Researcher: The target is an SRPBCC domain-containing protein from an unclassified Flavobacterium: MITVQNTINASIDTVWDFWTLPEHIVNWNIPSPDWHNPYAENDLKVGGKFKYTMGTKDGSMGFDFEGTYTKVDHHALIAYKLLDNRTGIVRFETAGSTVKIAETFEPEKENSEALQEQFLKGVIANFKAYVESFNRNTQI

The starting design is a 68-residue minibinder: RRATRAYLLFLETPKGRYRVIMVKFGDDDWRALIIDLDTGERVTEISPEIKEAFKKDEIGREILKELQ

Predicted structure:
């Protein structure tokens, strides 16, 4: 199991909506600027399906992050199972005016754990930047 | 109501470059946010040039099938 966490300087309402709404996901769900996420689908309920299409802008790499939700506790926790049965949990902890996001997941075997951890760290850091700067830029 | 799907597309025309987010709410309720990447301003009307570029885009063609 790998855990990546970060602290987001925004309300839980904002963090939850930006994490879960497809129109936001397509903007932030990349580890670095050479990636893009051109598609997001999200049915946020137990048994609901999600799919995020991710790839490099030059087309050399790409995959779908796809699965089914196993638990959804509003503003607190999202648990999922991927198509290969690997599991993950996203926890949201409010502290004052901030939210700590922690994602814990089962690593896949084709890539090193360090690479997978670095990838998710990049994604969550980009999420932080997106959320904290959103009102200043008024972009989707 | 909540959006169910979203696409991010980048379109290039003779007149400009555009960042397009297509957002689906329910079965036939699609909305678009279009930003002119050269000016930074929101585009409120879809020009023939943008529509033509959209038709050439792989994802754009899939979305157009649903709008027809």
């Amino acid at each position: 199991m790998i855990t990546v966490q970060n602290t987001i300087n925004a309300s839980i309402d904002t963090v939850w909506d930006f994490w879960t709404l497809p129109e936001h996901i397509v903007n932030w769900n990349i580890p670095s600027p050479d990636w893009h996420n051109p598609y997001a689908e999200n049915d946020l309920k137990v048994g609901g399906k999600f799919k995020y299409t991710m790839g490099t802008k030059d087309g050399s790499m790409g995959f779908d992050f796809e699965g089914t939700y196993t638990k959804v506790d509003h503003h607190a926790l999202i648990a999922y199972k991927l198509l290969d049965n690997r599991t993950g949990i996203v926890r949201f902890e409010t502290a004052g005016s901030t939210v700590k996001i922690a994602e814990t997941f089962e690593p896949e075997k084709e890539n090193s754990e360090a690479l997978q951890e670095q990838f998710l760290k990049g994604v969550i850091a980009n999420f932080k930047a997106y959320v904290e700067s959103f009102n200043r830029n008024t972009q989707i | 109501r909540r959006a169910t799907r979203a696409y991010l597309l980048f379109l290039e025309t003779p007149k400009g470059r555009y960042r397009v987010i297509m957002v689906k709410f329910g079965d036939d309720d699609w909305r678009a946010l279009i930003i002119d990447l050269d000016t930074g301003e929101r585009v409120t009307e879809i020009s023939p040039e943008i529509k033509e570029a959209f038709k050439k885009d792989e994802i754009g063609r899939e979305i157009l099938k649903e709008l027809q």

Where do they meet?

Modeller: All structures and binding outcomes here are computed, not measured. The binder's first strand pairs with the target through backbone hydrogen bonds, from T4, A6 and L8 to target N42, A40 and P38 respectively. Binder R5 and Y7 lie against target Y39, while binder A6, L8, R19 and V23 meet a target helix carrying P22, E23, V26 and N27. We call the best design so far the reference, and each candidate is built from it.

Researcher: Binder R2, in a loop, hydrogen-bonds to target T20 and rests on L21, while binder Y7 meets target Y39. Does the R2Y, Y7R candidate bind more tightly than the reference?

Modeller: No, it is predicted to bind far less tightly, with no reliable placement on the target. Losing either the arginine's hydrogen bond or the aromatic contact could be responsible.

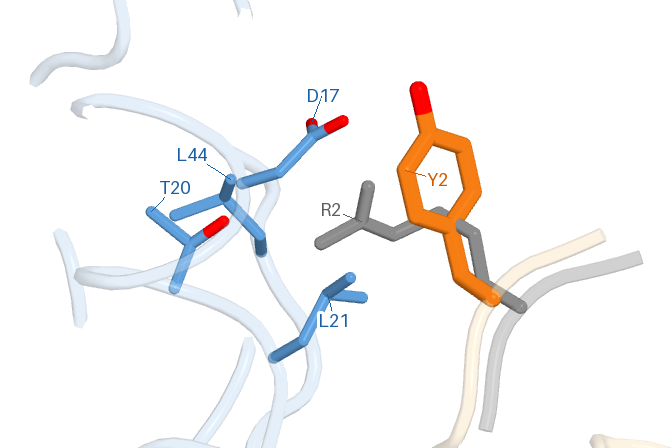
R2Y beside target D17, T20, L21 and L44, with the old side chain gray, the new one orange and target residues blue. Dashes in these pictures mark polar contacts in a single prediction; only those that persist from model to model count as bonds in the text.

Researcher: Binder R5 lies against target Y39 and E41. Where does R5K land relative to the reference?

Modeller: Above it in the predictions, so R5K is carried forward. Lysine keeps both contacts and a positive charge beside the acidic E41; the contacts don't explain its advantage.

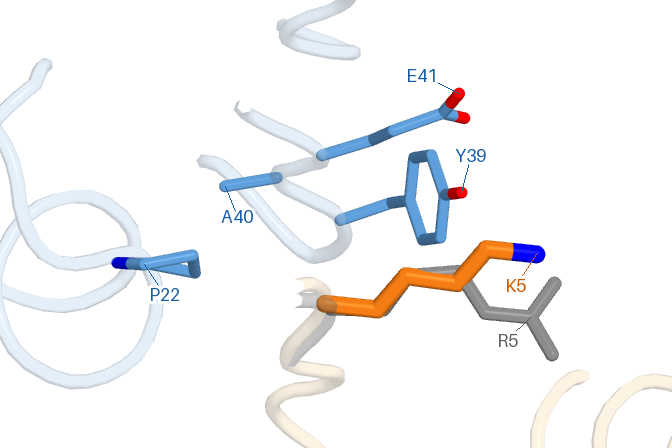
R5K beside target P22, Y39, A40 and E41.

Researcher: Binder L8 touches target V26, and V23, on the binder's second strand, touches target E23. Would L8D with V23I bind any differently?

Modeller: Yes, more weakly, as modelled. Both contacts and the backbone bond to target P38 survive. A carboxylate beside hydrophobic V26 may be costly, though the larger isoleucine could also contribute.

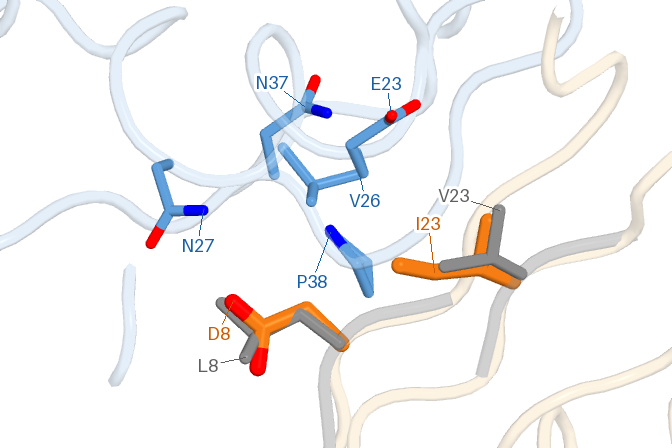
L8D and V23I beside target E23, V26, N27, N37 and P38.

Researcher: Binder A6 nestles against target P22, E23 and V26, and binder R19 hydrogen-bonds to target N27. How does A6I with R19K affect recognition?

Modeller: Predicted recognition suffers greatly, and no dependable complex emerges. Branched isoleucine may not fit between the paired strand and the target helix, but its effect can't be separated from R19K.

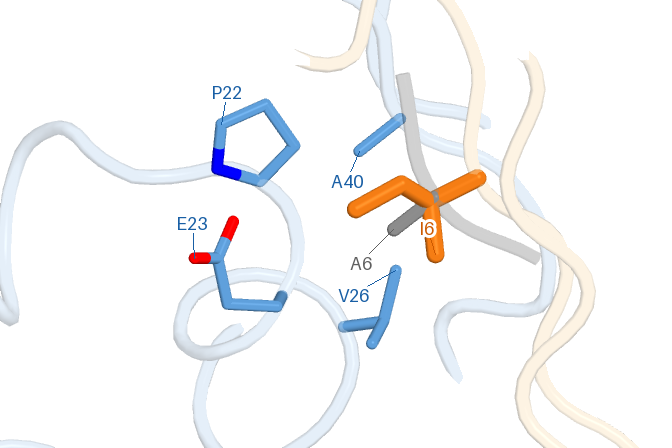
A6I beside target P22, E23, V26 and A40.

Researcher: Binder loop residue A3 only grazes target L21, P22, E23 and N42. Is A3L a gain or a loss?

Modeller: Seemingly a large loss in predicted binding, leaving the binder's position uncertain. This mutation comes alone, which suggests that alanine's light contacts don't mean there is room for more bulk.

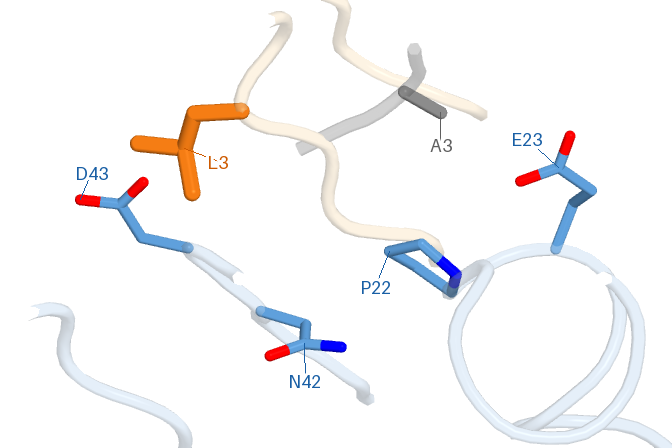
A3L, laid onto the reference pose, beside target P22, E23, N42 and D43.

Researcher: Binder T4 pairs with the backbone of target N42, and binder A6 faces the target helix. Does T4K with A6M bind more tightly?

Modeller: No, far less tightly by prediction, without a settled binding mode. Methionine is flexible but much longer than alanine, so crowding is again plausible, although T4K may share the blame.

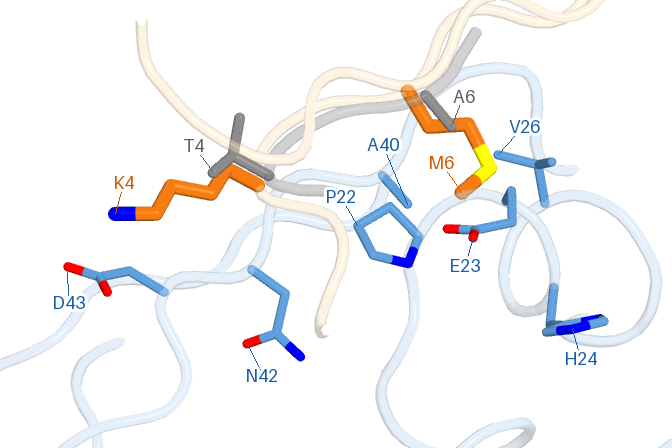
A6M and T4K, laid onto the reference pose, beside target P22, E23, H24, V26, A40, N42 and D43.

Researcher: A3K with A6I replaces both the alanine skimming target P22 and the one seated against P22, E23 and V26. Where does that land?

Modeller: Far below the reference in predicted binding. No trustworthy arrangement appears. Both positions gain bulk, which might hold the strand too far away to pair.

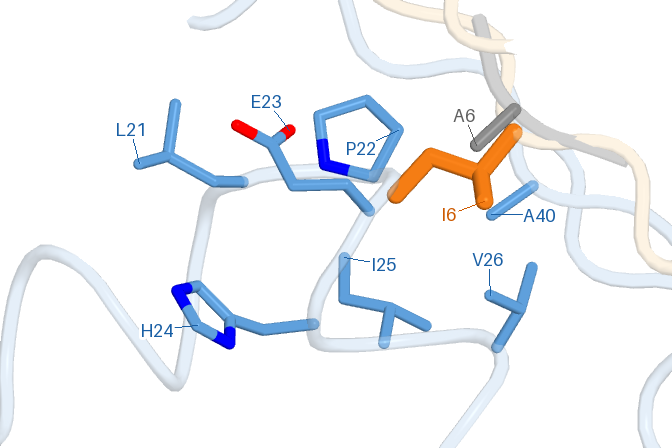
A6I, laid onto the reference pose, beside target L21, P22, E23, H24, I25, V26 and A40.

Researcher: Binder R2 holds target T20 and L21, and binder Y7 lies on target Y39. Would R2H with Y7M change binding?

Modeller: Yes, it is expected to be much weaker. Methionine still meets Y39, but histidine loses the T20 hydrogen bond and scarcely reaches L21. Binder K5 also loses contact with Y39. Histidine probably lacks arginine's reach, though Y7M may matter too.

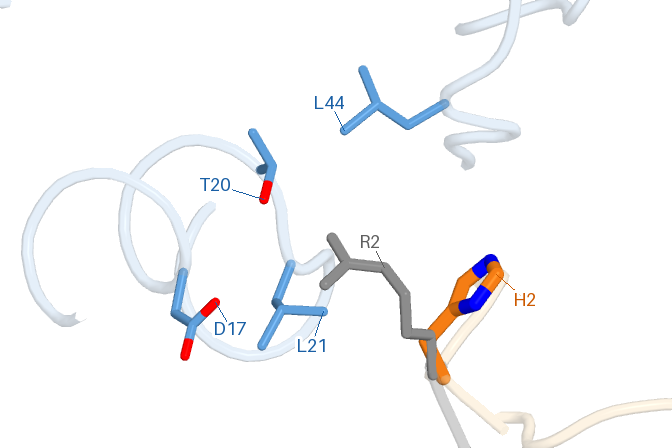
R2H beside target D17, T20, L21 and L44.

Researcher: Binder A3 brushes the start of the target helix, and its neighbour T4 pairs with target N42. What does A3Y with T4Y do to recognition?

Modeller: Modelled recognition suffers badly, with no clear docking position. Adjacent aromatic rings may be too much where the binder passes so close to the target.

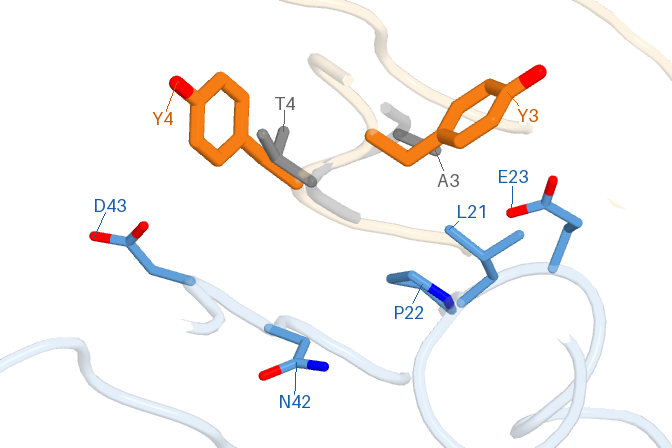
T4Y and A3Y beside target L21, P22, E23, N42 and D43.

Researcher: Binder T4 and L8 bond to the backbone of target N42 and P38, with L8 also touching target V26. Is T4S with L8V a gain or a loss?

Modeller: Seemingly a wash in the predictions, so the reference stays. Both backbone bonds persist, and valine rests against V26 and P38. Such bonds need no particular side chain, which may explain why these smaller residues are tolerated.

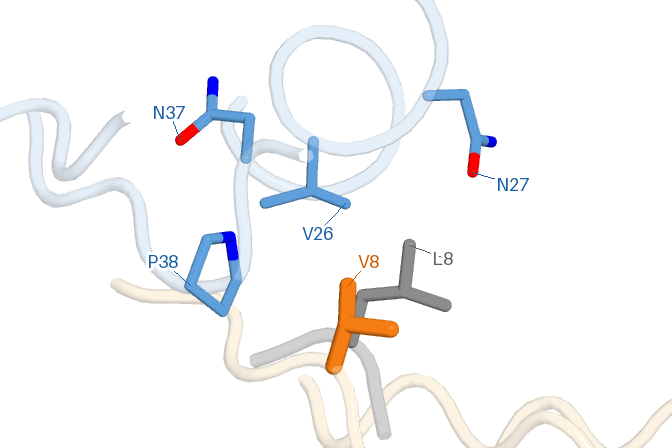
L8V beside target V26, N27, N37 and P38.

Researcher: R2W with L8W replaces the arginine on target T20 and L21 and the leucine on target V26. Is binding tighter?

Modeller: No, computed binding is far weaker, and the binder finds no convincing seat. Tryptophan could forfeit the arginine's hydrogen bond, crowd the target helix from position 8, or both.

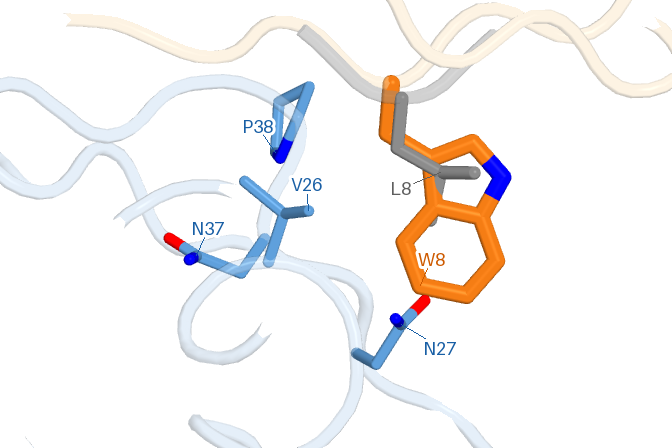
L8W beside target V26, N27, N37 and P38.

Researcher: Neither L11, on the binder's first strand, nor K55, in its first helix, touches the target consistently. Where does L11V with K55R land?

Modeller: Above the reference, by prediction, and both are kept. Neither new residue makes a lasting target contact, so the interface offers no explanation. Valine's preference for strands might steady the binder, but that is conjecture.

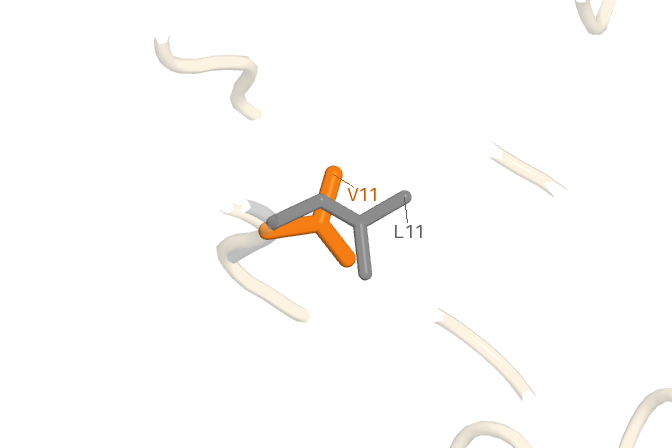
L11V, with no target residue close enough to be drawn.

Researcher: Binder R2 now touches target L44 as well as T20 and L21, and I59, in the binder's second helix, meets target P38. Would R2Y with I59L bind differently?

Modeller: Yes, far more weakly, as modelled. Leucine preserves the P38 contact, whereas tyrosine only brushes L21 and loses T20 and L44. That points toward R2Y, although it isn't tested alone.

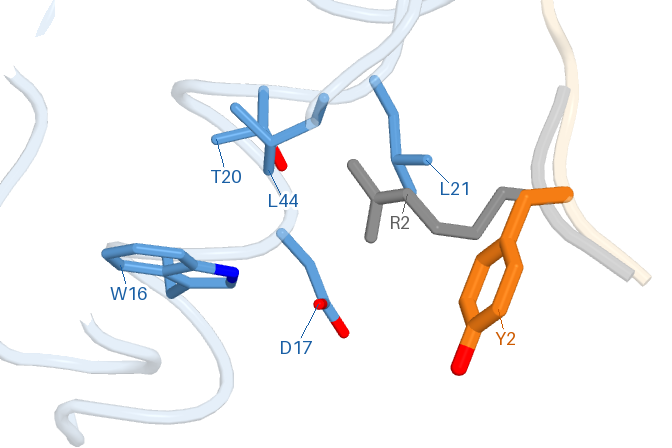
R2Y beside target W16, D17, T20, L21 and L44.

Researcher: Binder I21, on the second strand, leans on target E23 and V26. How does I21S affect recognition?

Modeller: Predicted recognition looks essentially the same, and I21 stays. Serine makes no persistent target contact, while binder L8 gains one with target N27. Either that compensates, or the isoleucine contributes little.

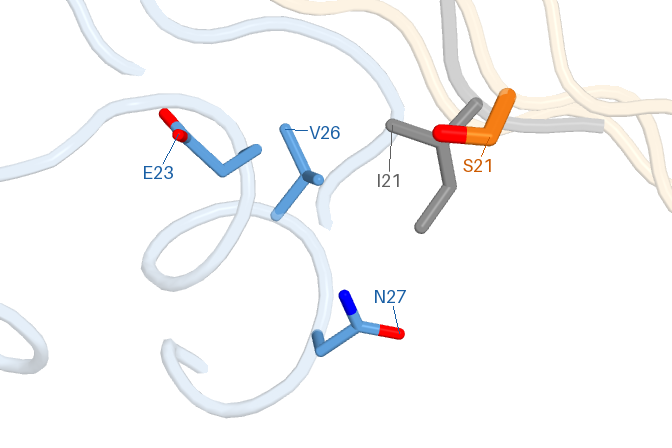
I21S beside target E23, V26 and N27.

Researcher: Binder K5 lies along target Y39 and E41, and binder A6 against target P22, E23 and V26. Is K5E with A6Y a gain or a loss?

Modeller: A heavy predicted loss, with no credible bound arrangement. Glutamate could repel E41, and tyrosine probably overfills the alanine's space. Either might suffice.

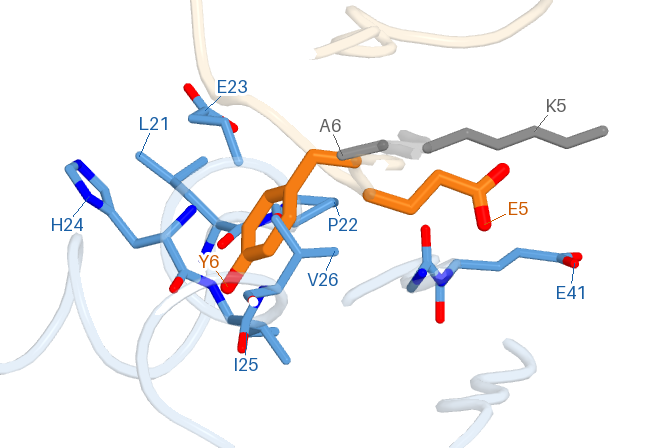
A6Y and K5E, laid onto the reference pose, beside target L21, P22, E23, H24, I25, V26, A40 and E41.

Researcher: Binder L8 and I59 rest on target V26 and P38 respectively. Does L8N with I59F bind more tightly?

Modeller: No, about as tightly in the predictions, so neither is kept. Asparagine retains the strand pairing, touches V26 and P38, and hydrogen-bonds to the V26 backbone. Phenylalanine spreads over target P38, Y39 and T53, and binder R31 picks up target I140. The cost of taking a polar amide out of water may offset these added contacts.

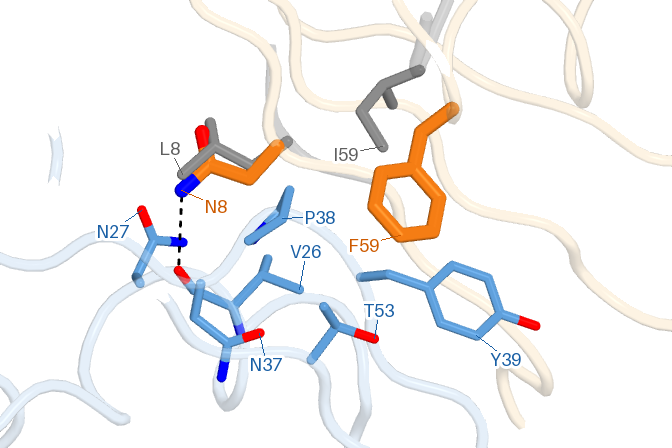
L8N and I59F beside target V26, N27, N37, P38, Y39 and T53.

Researcher: Binder T4 pairs with target N42, and binder I21 meets target E23 and V26. Where does T4V with I21S land?

Modeller: On par in predicted binding, leaving the reference unchanged. Serine again gives up its contacts as binder L8 reaches target N27. Valine, shaped like threonine, keeps the backbone bond, suggesting that the hydroxyl at position 4 is dispensable.

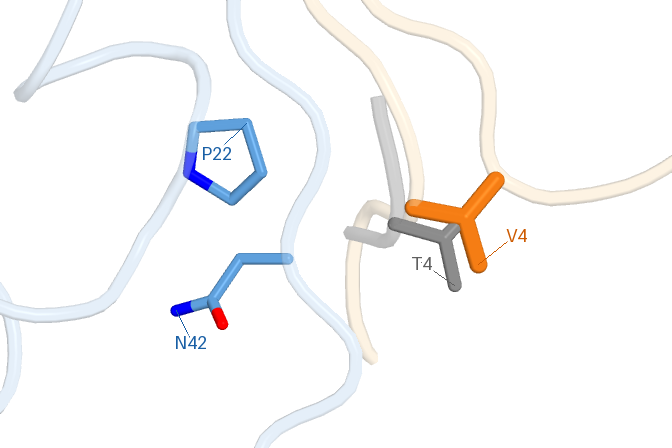
T4V beside target P22 and N42.

Researcher: Binder A3 has only glancing contact with target L21, P22, E23 and N42. Would A3I alter binding?

Modeller: Yes, it is predicted to be far weaker. Isoleucine settles against P22 and E23, but binder R2 loses its hydrogen bond to target T20 and its packing on L21. The extra bulk seems to displace the neighbouring arginine.

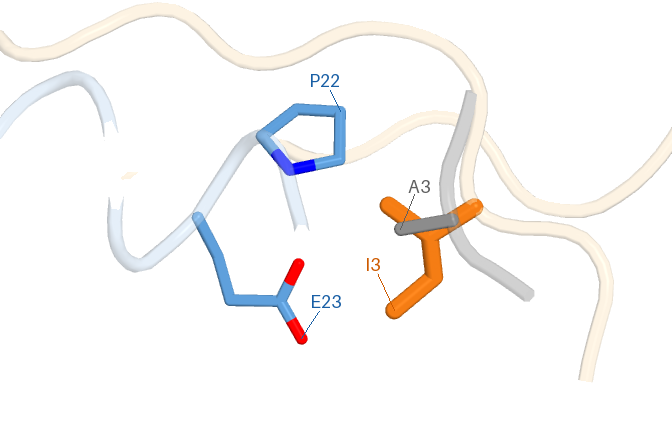
A3I beside target P22 and E23.

Researcher: Binder L8 touches target V26 and pairs with P38, while binder E12, further along the strand, has no stable target contact. What does L8K with E12R do to recognition?

Modeller: Predicted recognition improves, and both are carried forward. Lysine keeps the leucine's contacts and hydrogen-bonds to target N27, while binder R19 loses its own bond to N27. Lysine's hydrocarbon stem plausibly suits V26 while its amine reaches the polar amide. Binder R12 makes no regular contact, but its charge reversal could contribute, so the credit belongs to the pair.

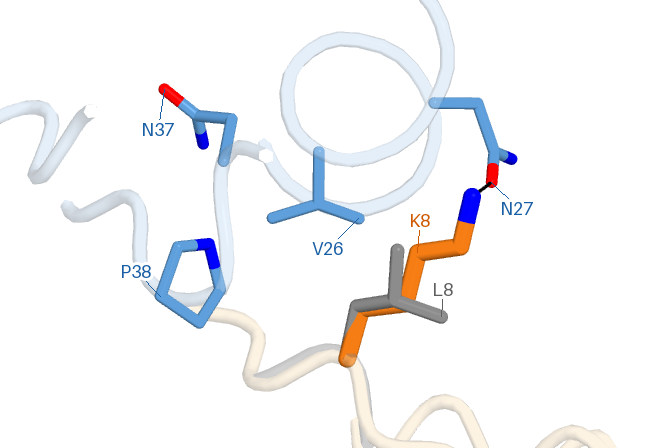
L8K beside target V26, N27, N37 and P38.

Researcher: Which design is best overall?

Modeller: The one carrying R5K, L8K, L11V, E12R and K55R. It is predicted to bind far better than the start, with a confidently modelled interface. Its sequence is: RRATKAYKLFVRTPKGRYRVIMVKFGDDDWRALIIDLDTGERVTEISPEIKEAFRKDEIGREILKELQ

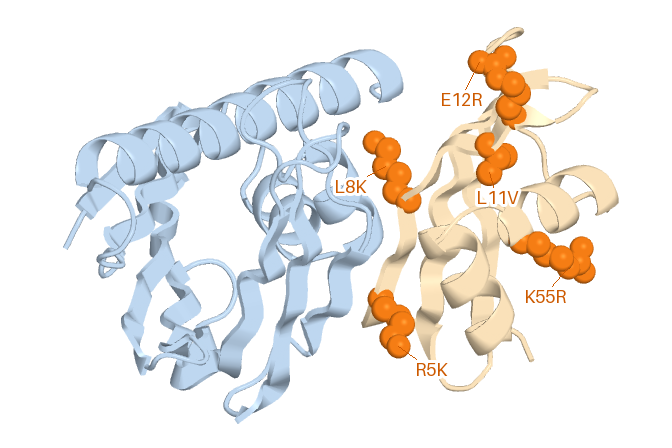
The final complex, with the target pale blue, the binder pale orange and side chains that differ from the start as orange spheres.

Researcher: What does this target want from a binder?

Modeller: The predictions favor a strand whose positions 4, 6 and 8 pair with the backbone of target N42, A40 and P38, preceded by arginine at 2 to reach target T20, L21 and L44. They favor alanine at binder positions 3 and 6, close to the target helix. Binder position 5 does best with lysine, beside target Y39 and E41, while binder Y7 and I59 supply packing against target Y39 and P38.

Binder position 4 accepts threonine, serine or valine, and 21 tolerates serine. Position 8 accommodates leucine, valine or asparagine, with lysine spanning target V26 and N27 in the best design.

The predictions argue against enlarging binder A3. They also disfavor enlarging A6, replacing R2 or Y7, and placing acids at 5 or 8, although those mutations only appear alongside others. Added contacts alone promise little, especially when they cost the arginine its hold on the target.